# Substitutions in an antibody Fv directed at RecX

The target was the bacterial regulatory protein RecX.

Target sequence: MTDDQWYEEAREICLKRLDRRANTRGELADILDSKGVPEPVREAVLDRLTEVGLIDDADFANRWTASRHGMRGLSRRAVAAELSRKGVDSHVIEDATSQITDADELDAATELAITKLRAGRGIEEARLTRRVLGTLARKGYGPHIAWAAICAARDELGEEPPEAPTTGLFD

Starting Fv, numbered sequentially along each chain: VH: EVQLVQSGAEVKKPGASVKVSCKASGYTFDDYLIYWVRQAPGQGLEWIGEIAPEYGIANFNEKFKSRATLTVDTSTSTAYLELSSLRSEDTAVYYCARQDDDDYWGQGTLVTVSS VL: DIQMTQSPSSLSASVGDRVTITCKASQNFINGLAWFQQKPGKAPKGLIYSATYLESGVPSRFSGSGSGTDFTLTISSLQPEDFATYYCQQYDGFPRTFGQGTKVEIK

The predicted pose of the binder on its target:
Amino acid sequence: MTDDQWYEEAREICLKRLDRRANTRGELADILDSKGVPEPVREAVLDRLTEVGLIDDADFANRWTASRHGMRGLSRRAVAAELSRKGVDSHVIEDATSQITDADELDAATELAITKLRAGRGIEEARLTRRVLGTLARKGYGPHIAWAAICAARDELGEEPPEAPTTGLFD
Amino acid sequence: EVQLVQSGAEVKKPGASVKVSCKASGYTFDDYLIYWVRQAPGQGLEWIGEIAPEYGIANFNEKFKSRATLTVDTSTSTAYLELSSLRSEDTAVYYCARQDDDDYWGQGTLVTVSS
Amino acid sequence: DIQMTQSPSSLSASVGDRVTITCKASQNFINGLAWFQQKPGKAPKGLIYSATYLESGVPSRFSGSGSGTDFTLTISSLQPEDFATYYCQQYDGFPRTFGQGTKVEIK
Repeated sequence: MTDDQWYEEAREICLKRLDRRANTRGELADILDSKGVPEPVREAVLDRLTEVGLIDDADFANRWTASRHGMRGLSRRAVAAELSRKGVDSHVIEDATSQITDADELDAATELAITKLRAGRGIEEARLTRRVLGTLARKGYGPHIAWAAICAARDELGEEPPEAPTTGLFD
Repeated sequence: EVQLVQSGAEVKKPGASVKVSCKASGYTFDDYLIYWVRQAPGQGLEWIGEIAPEYGIANFNEKFKSRATLTVDTSTSTAYLELSSLRSEDTAVYYCARQDDDDYWGQGTLVTVSS
Repeated sequence: DIQMTQSPSSLSASVGDRVTITCKASQNFINGLAWFQQKPGKAPKGLIYSATYLESGVPSRFSGSGSGTDFTLTISSLQPEDFATYYCQQYDGFPRTFGQGTKVEIK
């Protein structure tokens, strides 16, 4: 195929995808690469679609961040990891995920801890605490926020919080 | 039935890199952290870091952060530790472990770094 | 970093003896303290989590105690299979840190 034929093929592929949902530049690049589109043509199409505003990684990252943190309780780090897998540049990721404050993370982690503590009624306290710490760690929360979240969650549930450290965890 | 099976022993020269694998079975891989710990001959245990498989989020001991990479392949339920710029002091048995609910360890992988 | 210091570094004991190993932290943490047993040429095996709770399948002669900065592993009546090296570990914060180990040997 000629470069002009490849260009029109690549453009049509991208437009069909974008008609269904927003895509990142990296996602579309991967699709075009899998179809055998030559790199110079691939970059030219993606540059043009970005120029006209049909690809907008900053807008994608902001919307993704609001959705994944707000609806799924993912930490800043977990959302950043998802955006990185979608091929979003690190500077764009930092800008988007900076809208999640430490207070936002504590609130989200606390909600998740409340859910897990309720689900584990009847389990011995130390074993349940171990499980909830694991859940929070898998969602990308560090130990500082995780322990604060467990304490806040137990207060909300009217339970005795675990013994908090006097130093170290709040450094 | 939970098993962590590690790759075989490696002999490396200083300055090289090594990649140790840890294949998990008997549980849902994404549900648990994977720890990496090493033990130099005749020495104690040293935590290298850990990885959350679902998102590939890793936390490192600062001592290793510039040289260590932790990755996972969830399709094969396998975790990897890569350590670059090897020195003779990196000679050790490297362990993977799963820790959240119960404690399980791989059999260890001896990495020998010698000129 | 939370440094973990074990005492003693080694000890000799007879079958049936009561053995006590201590682990001191350089600063307070909540209770993410584990104890491990390791035999020569083998991977470590978890014994205790959250300072005082036995891992599944661990004999009741093992017990953990302590809080704050001072922690103890006790073996109430030493058995032949208990001759090993023991490590404490804190897992409340990063980095996770181990004690230097305590070797329990036959007298």

All structures and binding effects described here were computed, not measured.

## Trial 1

The first variant had glutamine in place of heavy-chain Ala58, whose backbone hydrogen-bonded to target Arg77, and tyrosine in place of light-chain Ile30, which touched target Trp147, Pro165 and Leu169. Its predicted binding roughly paralleled that of the starting design, which remained the parent sequence. Gln58 kept the backbone bond, and Tyr30 additionally reached target Ala164 and Phe170 without evident benefit.

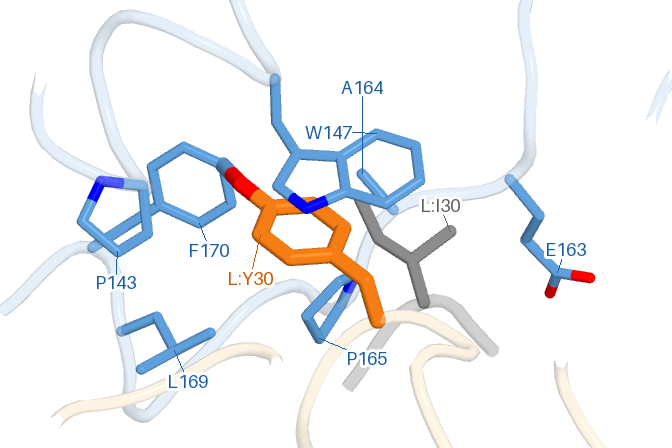
Tyrosine (orange) in place of light-chain Ile30 (gray), with target residues including Trp147, Pro165 and Phe170 (blue). The close-ups each come from a single predicted structure, whose polar contacts are dashed; the text counts only contacts that most of the models share.

## Trial 2

Glutamate was tested in place of heavy-chain Ile57, which lay against target Arg77 and Ala78, with lysine in place of light-chain Tyr49, which contacted target Arg127 and Arg130. The variant was predicted to lose considerable affinity. No reliable pose emerged; lost nonpolar contact or repulsion between lysine and the arginines may have contributed.

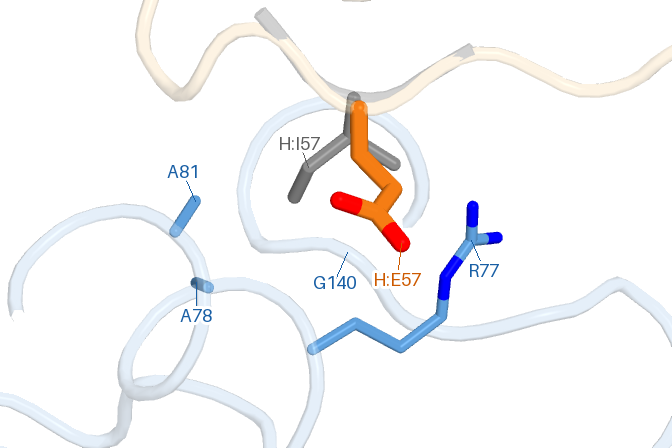
Glutamate in place of heavy-chain Ile57, overlaid on the parent pose near target Arg77 and Ala78.

## Trial 3

Tyrosine in place of heavy-chain Ile57 was paired with leucine in place of light-chain Phe94, which rested on target Pro143. The predicted effect was to reduce binding sharply. The complex could not be modelled confidently, leaving the cause unresolved.

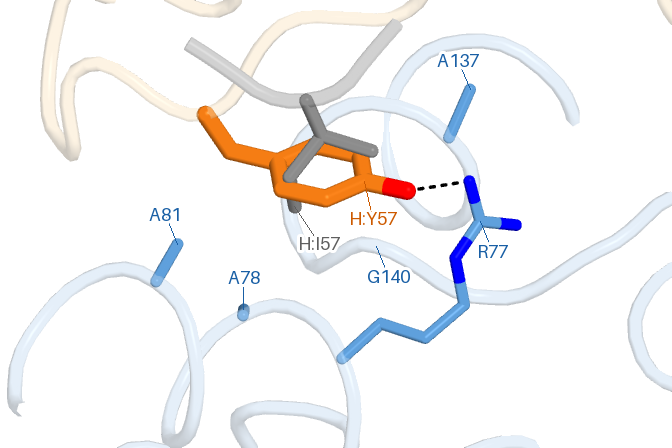
Tyrosine in place of heavy-chain Ile57, near target Arg77, Ala78 and Ala81.

## Trial 4

Phenylalanine in place of heavy-chain Tyr55 accompanied threonine in place of light-chain Tyr91. Tyr55, in CDR-H2, touched target Leu74, Ala78, Glu82 and Lys139, whereas Tyr91 had no persistent partner. The prediction was better binding, and the variant became the parent sequence. Phe55 kept those contacts and the backbone bond to target Arg85, suggesting that the hydroxyl was dispensable. Thr91 made no stable contact, and neither substitution could be credited separately.

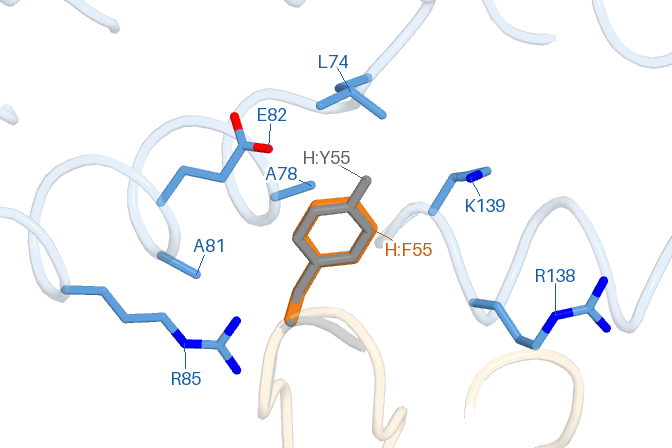
Phenylalanine in place of heavy-chain Tyr55, near target Leu74, Ala78 and Glu82.

## Trial 5

Tryptophan in place of heavy-chain Glu54 was combined with lysine in place of light-chain Gly93. Glu54 formed a salt bridge with target Lys139 and a backbone bond to Arg85; Gly93 grazed target Pro143 and Phe170. Together, the substitutions severely compromised predicted affinity. No dependable pose resulted, but both made the binder less negative, which may have suited this arginine-rich site poorly.

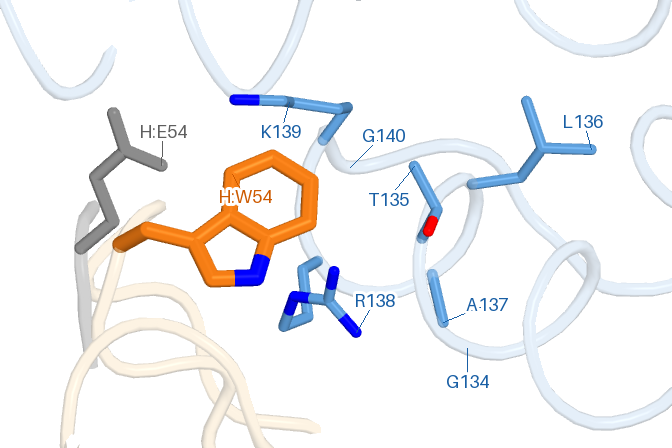
Tryptophan in place of heavy-chain Glu54, overlaid on the parent pose near target Arg138 and Lys139.

## Trial 6

Methionine was tested in place of heavy-chain Ala52, which touched target Arg138. In predicted binding, the variant underperformed the parent sequence. Met52 contacted target Ala137 instead, and heavy-chain Glu54 lost its salt bridge, suggesting that the longer side chain crowded CDR-H2.

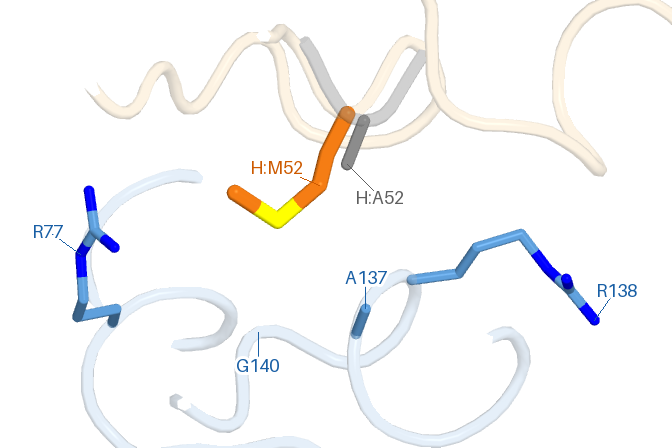
Methionine in place of heavy-chain Ala52, near target Ala137 and Arg138.

## Trial 7

Aspartate was introduced in place of light-chain Glu55, a salt-bridge partner of target Arg130. The variant was expected to keep about the affinity of the parent sequence, which was retained. The shorter acid no longer held the arginine, so that bridge apparently contributed little.

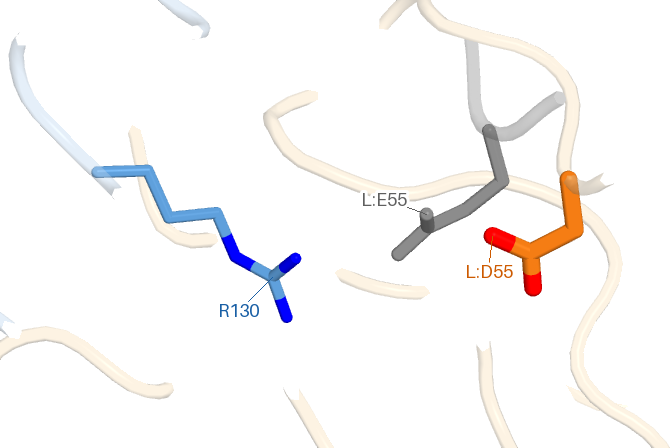
Aspartate in place of light-chain Glu55, with target Arg130.

## Trial 8

Isoleucine was tested in place of heavy-chain Glu54, the partner of target Arg85 and Lys139. Its computed effect was to reduce binding greatly. The pose was uncertain, but this result and trial 5 suggested that hydrophobic residues were ill suited to these charged surroundings.

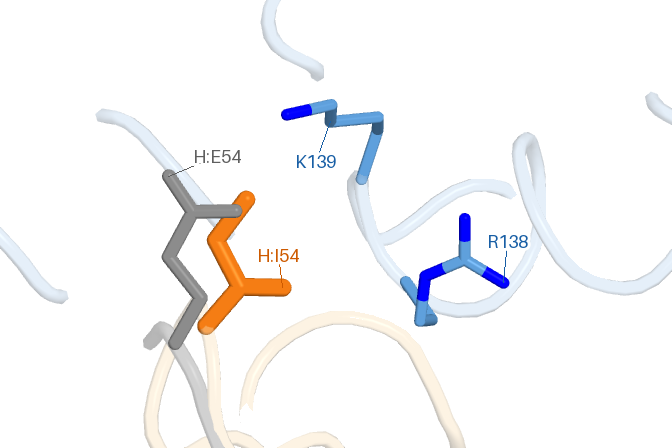
Isoleucine in place of heavy-chain Glu54, overlaid on the parent pose near target Arg138 and Lys139.

## Trial 9

Asparagine was introduced in place of heavy-chain Ile57, which contacted target Arg77 and Ala78. The prediction was much worse binding, without a reliable pose. The position probably required a compact nonpolar side chain, consistent with the paired trials of glutamate and tyrosine.

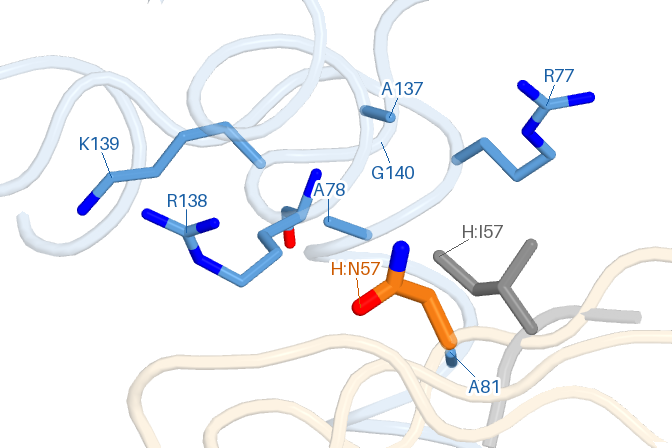
Asparagine in place of heavy-chain Ile57, near target Arg77, Ala78 and Gly140.

## Trial 10

Glutamate in place of heavy-chain Phe55 accompanied tryptophan in place of light-chain Tyr49. Phe55 covered the patch around target Leu74 and Ala78, while Tyr49 touched target Ala126 and Arg130. With both introduced, modelled affinity was heavily compromised. No trustworthy pose distinguished the possible costs of charge on a partly nonpolar patch and added bulk in the framework.

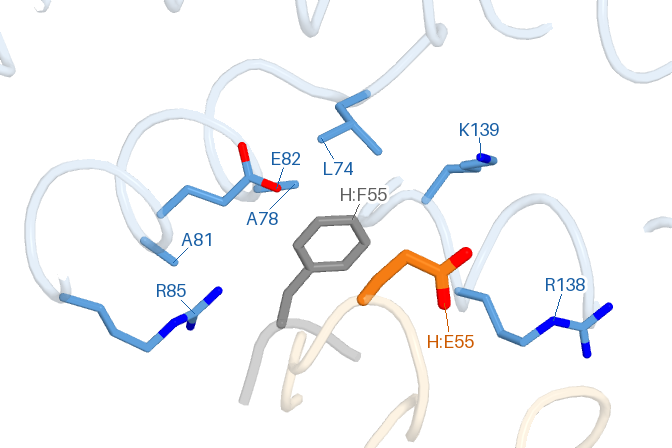
Glutamate in place of heavy-chain Phe55, near target Leu74, Ala78 and Glu82.

## Trial 11

The heavy chain received tryptophan in place of Asp31, whose backbone bonded to target Arg138, and glutamate in place of Asn59, which hydrogen-bonded to target Arg77. Predicted binding fell far below that of the parent sequence. The binding geometry was unresolved, and neither substitution could be singled out.

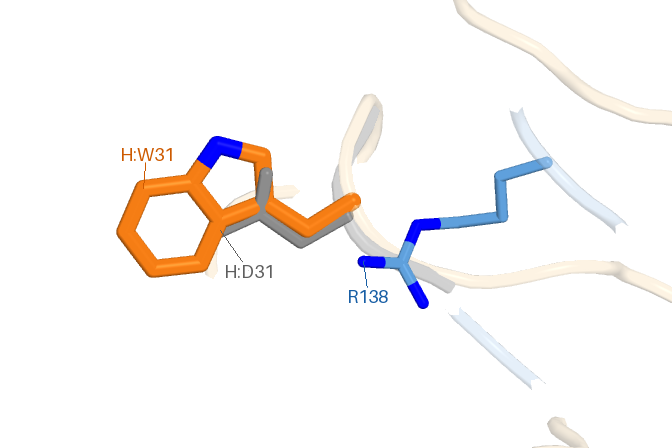
Tryptophan in place of heavy-chain Asp31, overlaid on the parent pose near target Arg138.

## Trial 12

Light-chain CDR-L3 received valine in place of Gly93, which only brushed target Pro143 and Phe170, and leucine in place of Pro95, which lacked a consistent contact. The variant was predicted to gain affinity and became the parent sequence. The pose shifted, Val93 met target Trp147, and Leu95 found no lasting partner. Heavy-chain Leu33 and Ile57 gained contacts with target Ala137 and Gly140, respectively, while heavy-chain Glu54 and Asp100 lost salt bridges. Added nonpolar contact, a reshaped loop or both may have outweighed those losses.

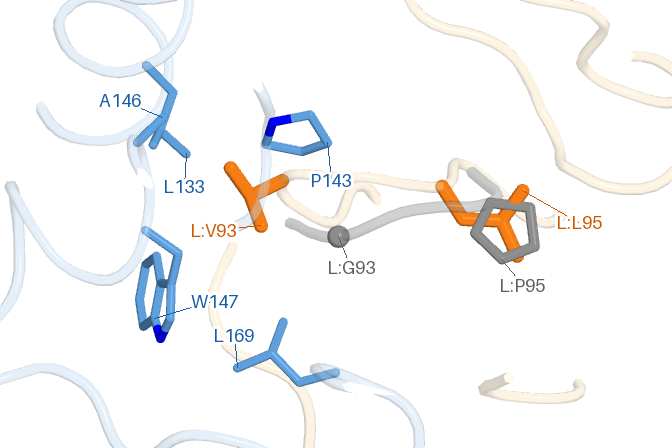
Valine and leucine in place of light-chain Gly93 and Pro95, near target Pro143 and Trp147, with the earlier binder overlaid on the new pose.

## Trial 13

Tyrosine in place of heavy-chain Asp101 was paired with glutamate in place of light-chain Arg96. Asp101 formed salt bridges with target Arg127 and Arg131; Arg96 lay near the like-charged target Arg130. The predicted effect was to weaken binding greatly. Glu96 bridged to Arg130, while Tyr101 touched both former partners and hydrogen-bonded to Arg131. Losing the charge on CDR-H3 plausibly cost more than the new bridge supplied, although the substitutions were not tested separately.

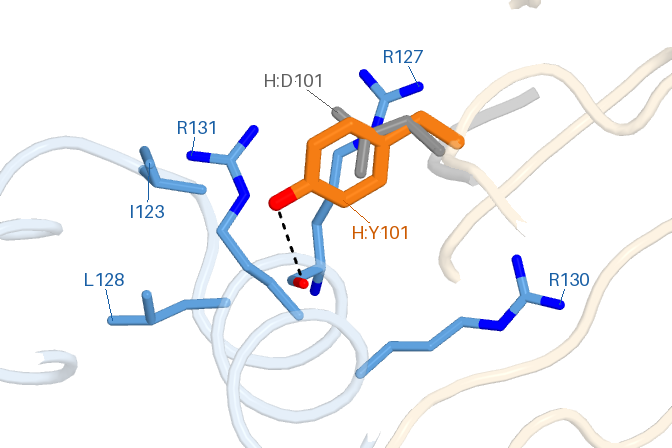
Tyrosine in place of heavy-chain Asp101, near target Arg127, Arg130 and Arg131.

## Trial 14

Threonine was tested in place of light-chain Asp92, which had no stable target contact in the parent sequence. The prediction was better binding, and the substitution was carried forward. Thr92 lay against target Thr129, and light-chain Thr91 gained a hydrogen bond to target Arg130. A neutral, methyl-bearing side chain was probably easier to bury against this helix than an unpaired carboxylate.

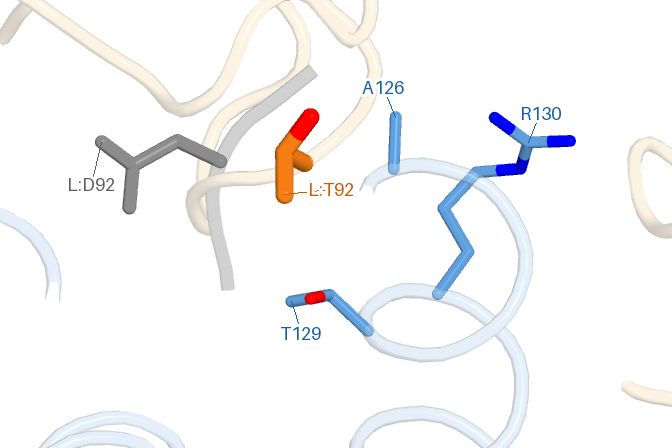
Threonine in place of light-chain Asp92, near target Thr129 and Arg130, with the earlier binder overlaid on the new pose.

## Trial 15

Serine in place of heavy-chain Asp31, whose backbone bonded to target Arg138, accompanied tyrosine in place of light-chain Phe94, which touched target Pro143. Introduced together, they compromised predicted affinity. In a shifted pose, Tyr94 contacted a broader patch and hydrogen-bonded to the backbone of target Ala137 and Tyr141. However, Ser31 scarcely reached Arg138, and light-chain Ile30 lost target Glu125 and Trp147. The local gains may have been outweighed by losses elsewhere.

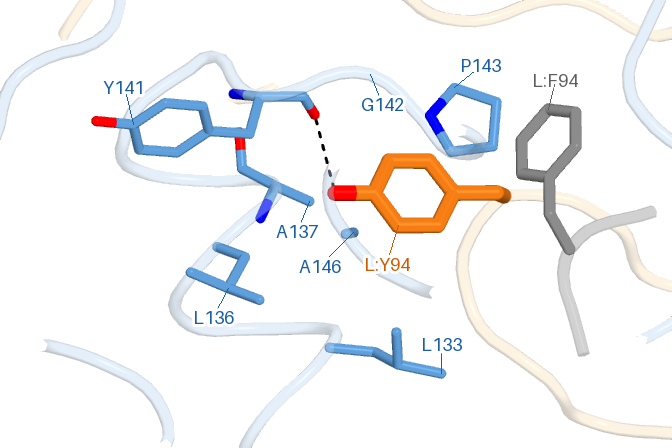
Tyrosine in place of light-chain Phe94, near target Ala137, Tyr141 and Pro143.

## Trial 16

Arginine was introduced in place of light-chain Phe94, the neighbour of target Pro143. Its modelled binding fell far short of the parent sequence. Arg94 still touched the proline, but the pose moved, and heavy-chain Leu33, Phe55 and Ile57 lost target Ala137, Ala81 and Gly140, respectively. A flexible cation apparently substituted poorly for the nonpolar ring, even though heavy-chain Glu54 regained its salt bridge.

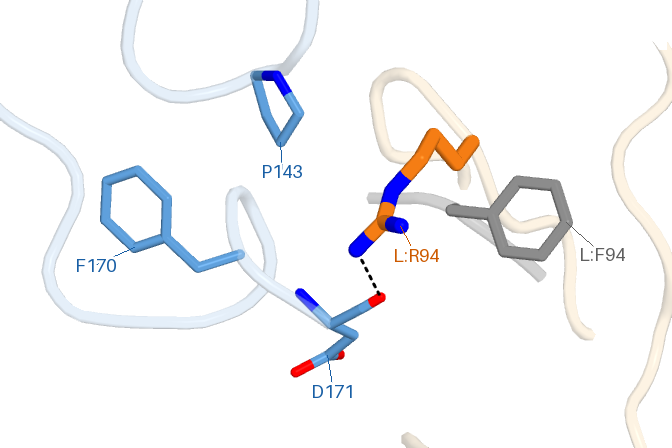
Arginine in place of light-chain Phe94, near target Pro143 and Phe170, with the earlier binder overlaid on the new pose.

## Trial 17

Tyrosine was restored in place of both heavy-chain Phe55, which touched target Leu74, Ala78, Ala81 and Glu82, and light-chain Thr91, which hydrogen-bonded to target Arg130. The variant was predicted to lose affinity. Tyr55 kept the same partners, whereas Tyr91 leaned on Arg130 without the hydrogen bond, and light-chain Val93 lost target Trp147. This pointed tentatively to position 91, although the pair was never separated.

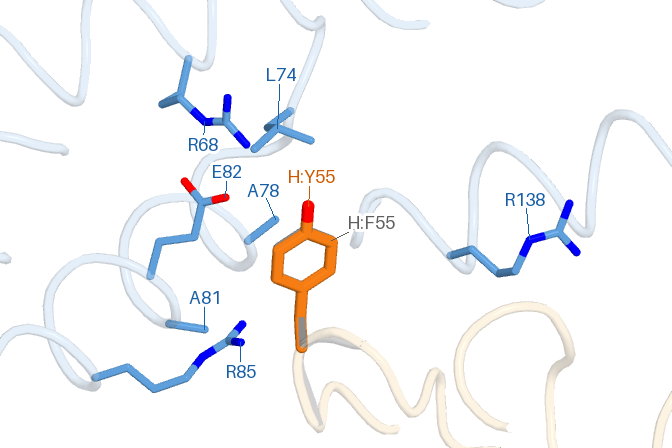
Tyrosine in place of heavy-chain Phe55, near target Leu74, Ala78, Ala81 and Glu82.

## Final design and predicted preferences

The best design came from trial 14 and was predicted to bind far better than the starting Fv, with a confidently modelled interface. It carried heavy-chain Phe55 and light-chain Thr91, Thr92, Val93 and Leu95.

Final sequence: VH: EVQLVQSGAEVKKPGASVKVSCKASGYTFDDYLIYWVRQAPGQGLEWIGEIAPEFGIANFNEKFKSRATLTVDTSTSTAYLELSSLRSEDTAVYYCARQDDDDYWGQGTLVTVSS VL: DIQMTQSPSSLSASVGDRVTITCKASQNFINGLAWFQQKPGKAPKGLIYSATYLESGVPSRFSGSGSGTDFTLTISSLQPEDFATYYCQQTTVFLRTFGQGTKVEIK

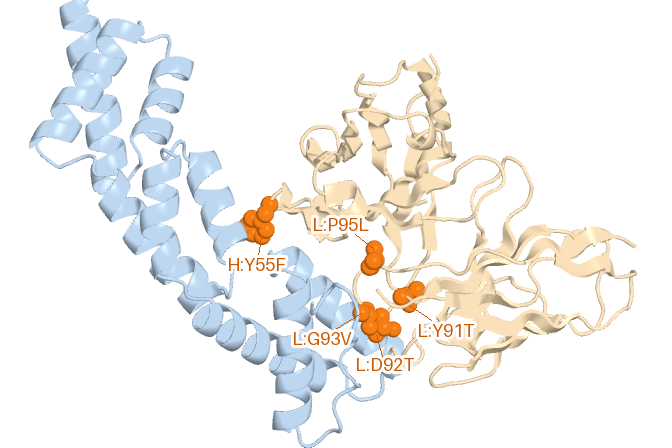
The final complex, with the target pale blue, the binder pale orange and the substituted side chains as orange spheres.

In the heavy chain, the predictions favored an aromatic ring at 55 against target Leu74 and the adjoining helix, isoleucine at 57 against target Arg77 and Ala78, and a small residue at 52 beside target Arg138. They also favored retaining Glu54 and probably Asp101, the acid paired with target Arg127 and Arg131.

In the light chain, they favored small neutral residues at 91 and 92 beside target Arg130 and Thr129, valine at 93 against target Trp147 (tested only with Leu95), and phenylalanine at 94 on target Pro143. Among the retained substitutions, only Thr92 was tested alone.

The predictions disfavored bulk at heavy-chain 52, hydrophobic residues at heavy-chain 54, polar residues at heavy-chain 57 and positive charge at light-chain 94. Extra contacts or salt bridges did not by themselves ensure better predicted binding.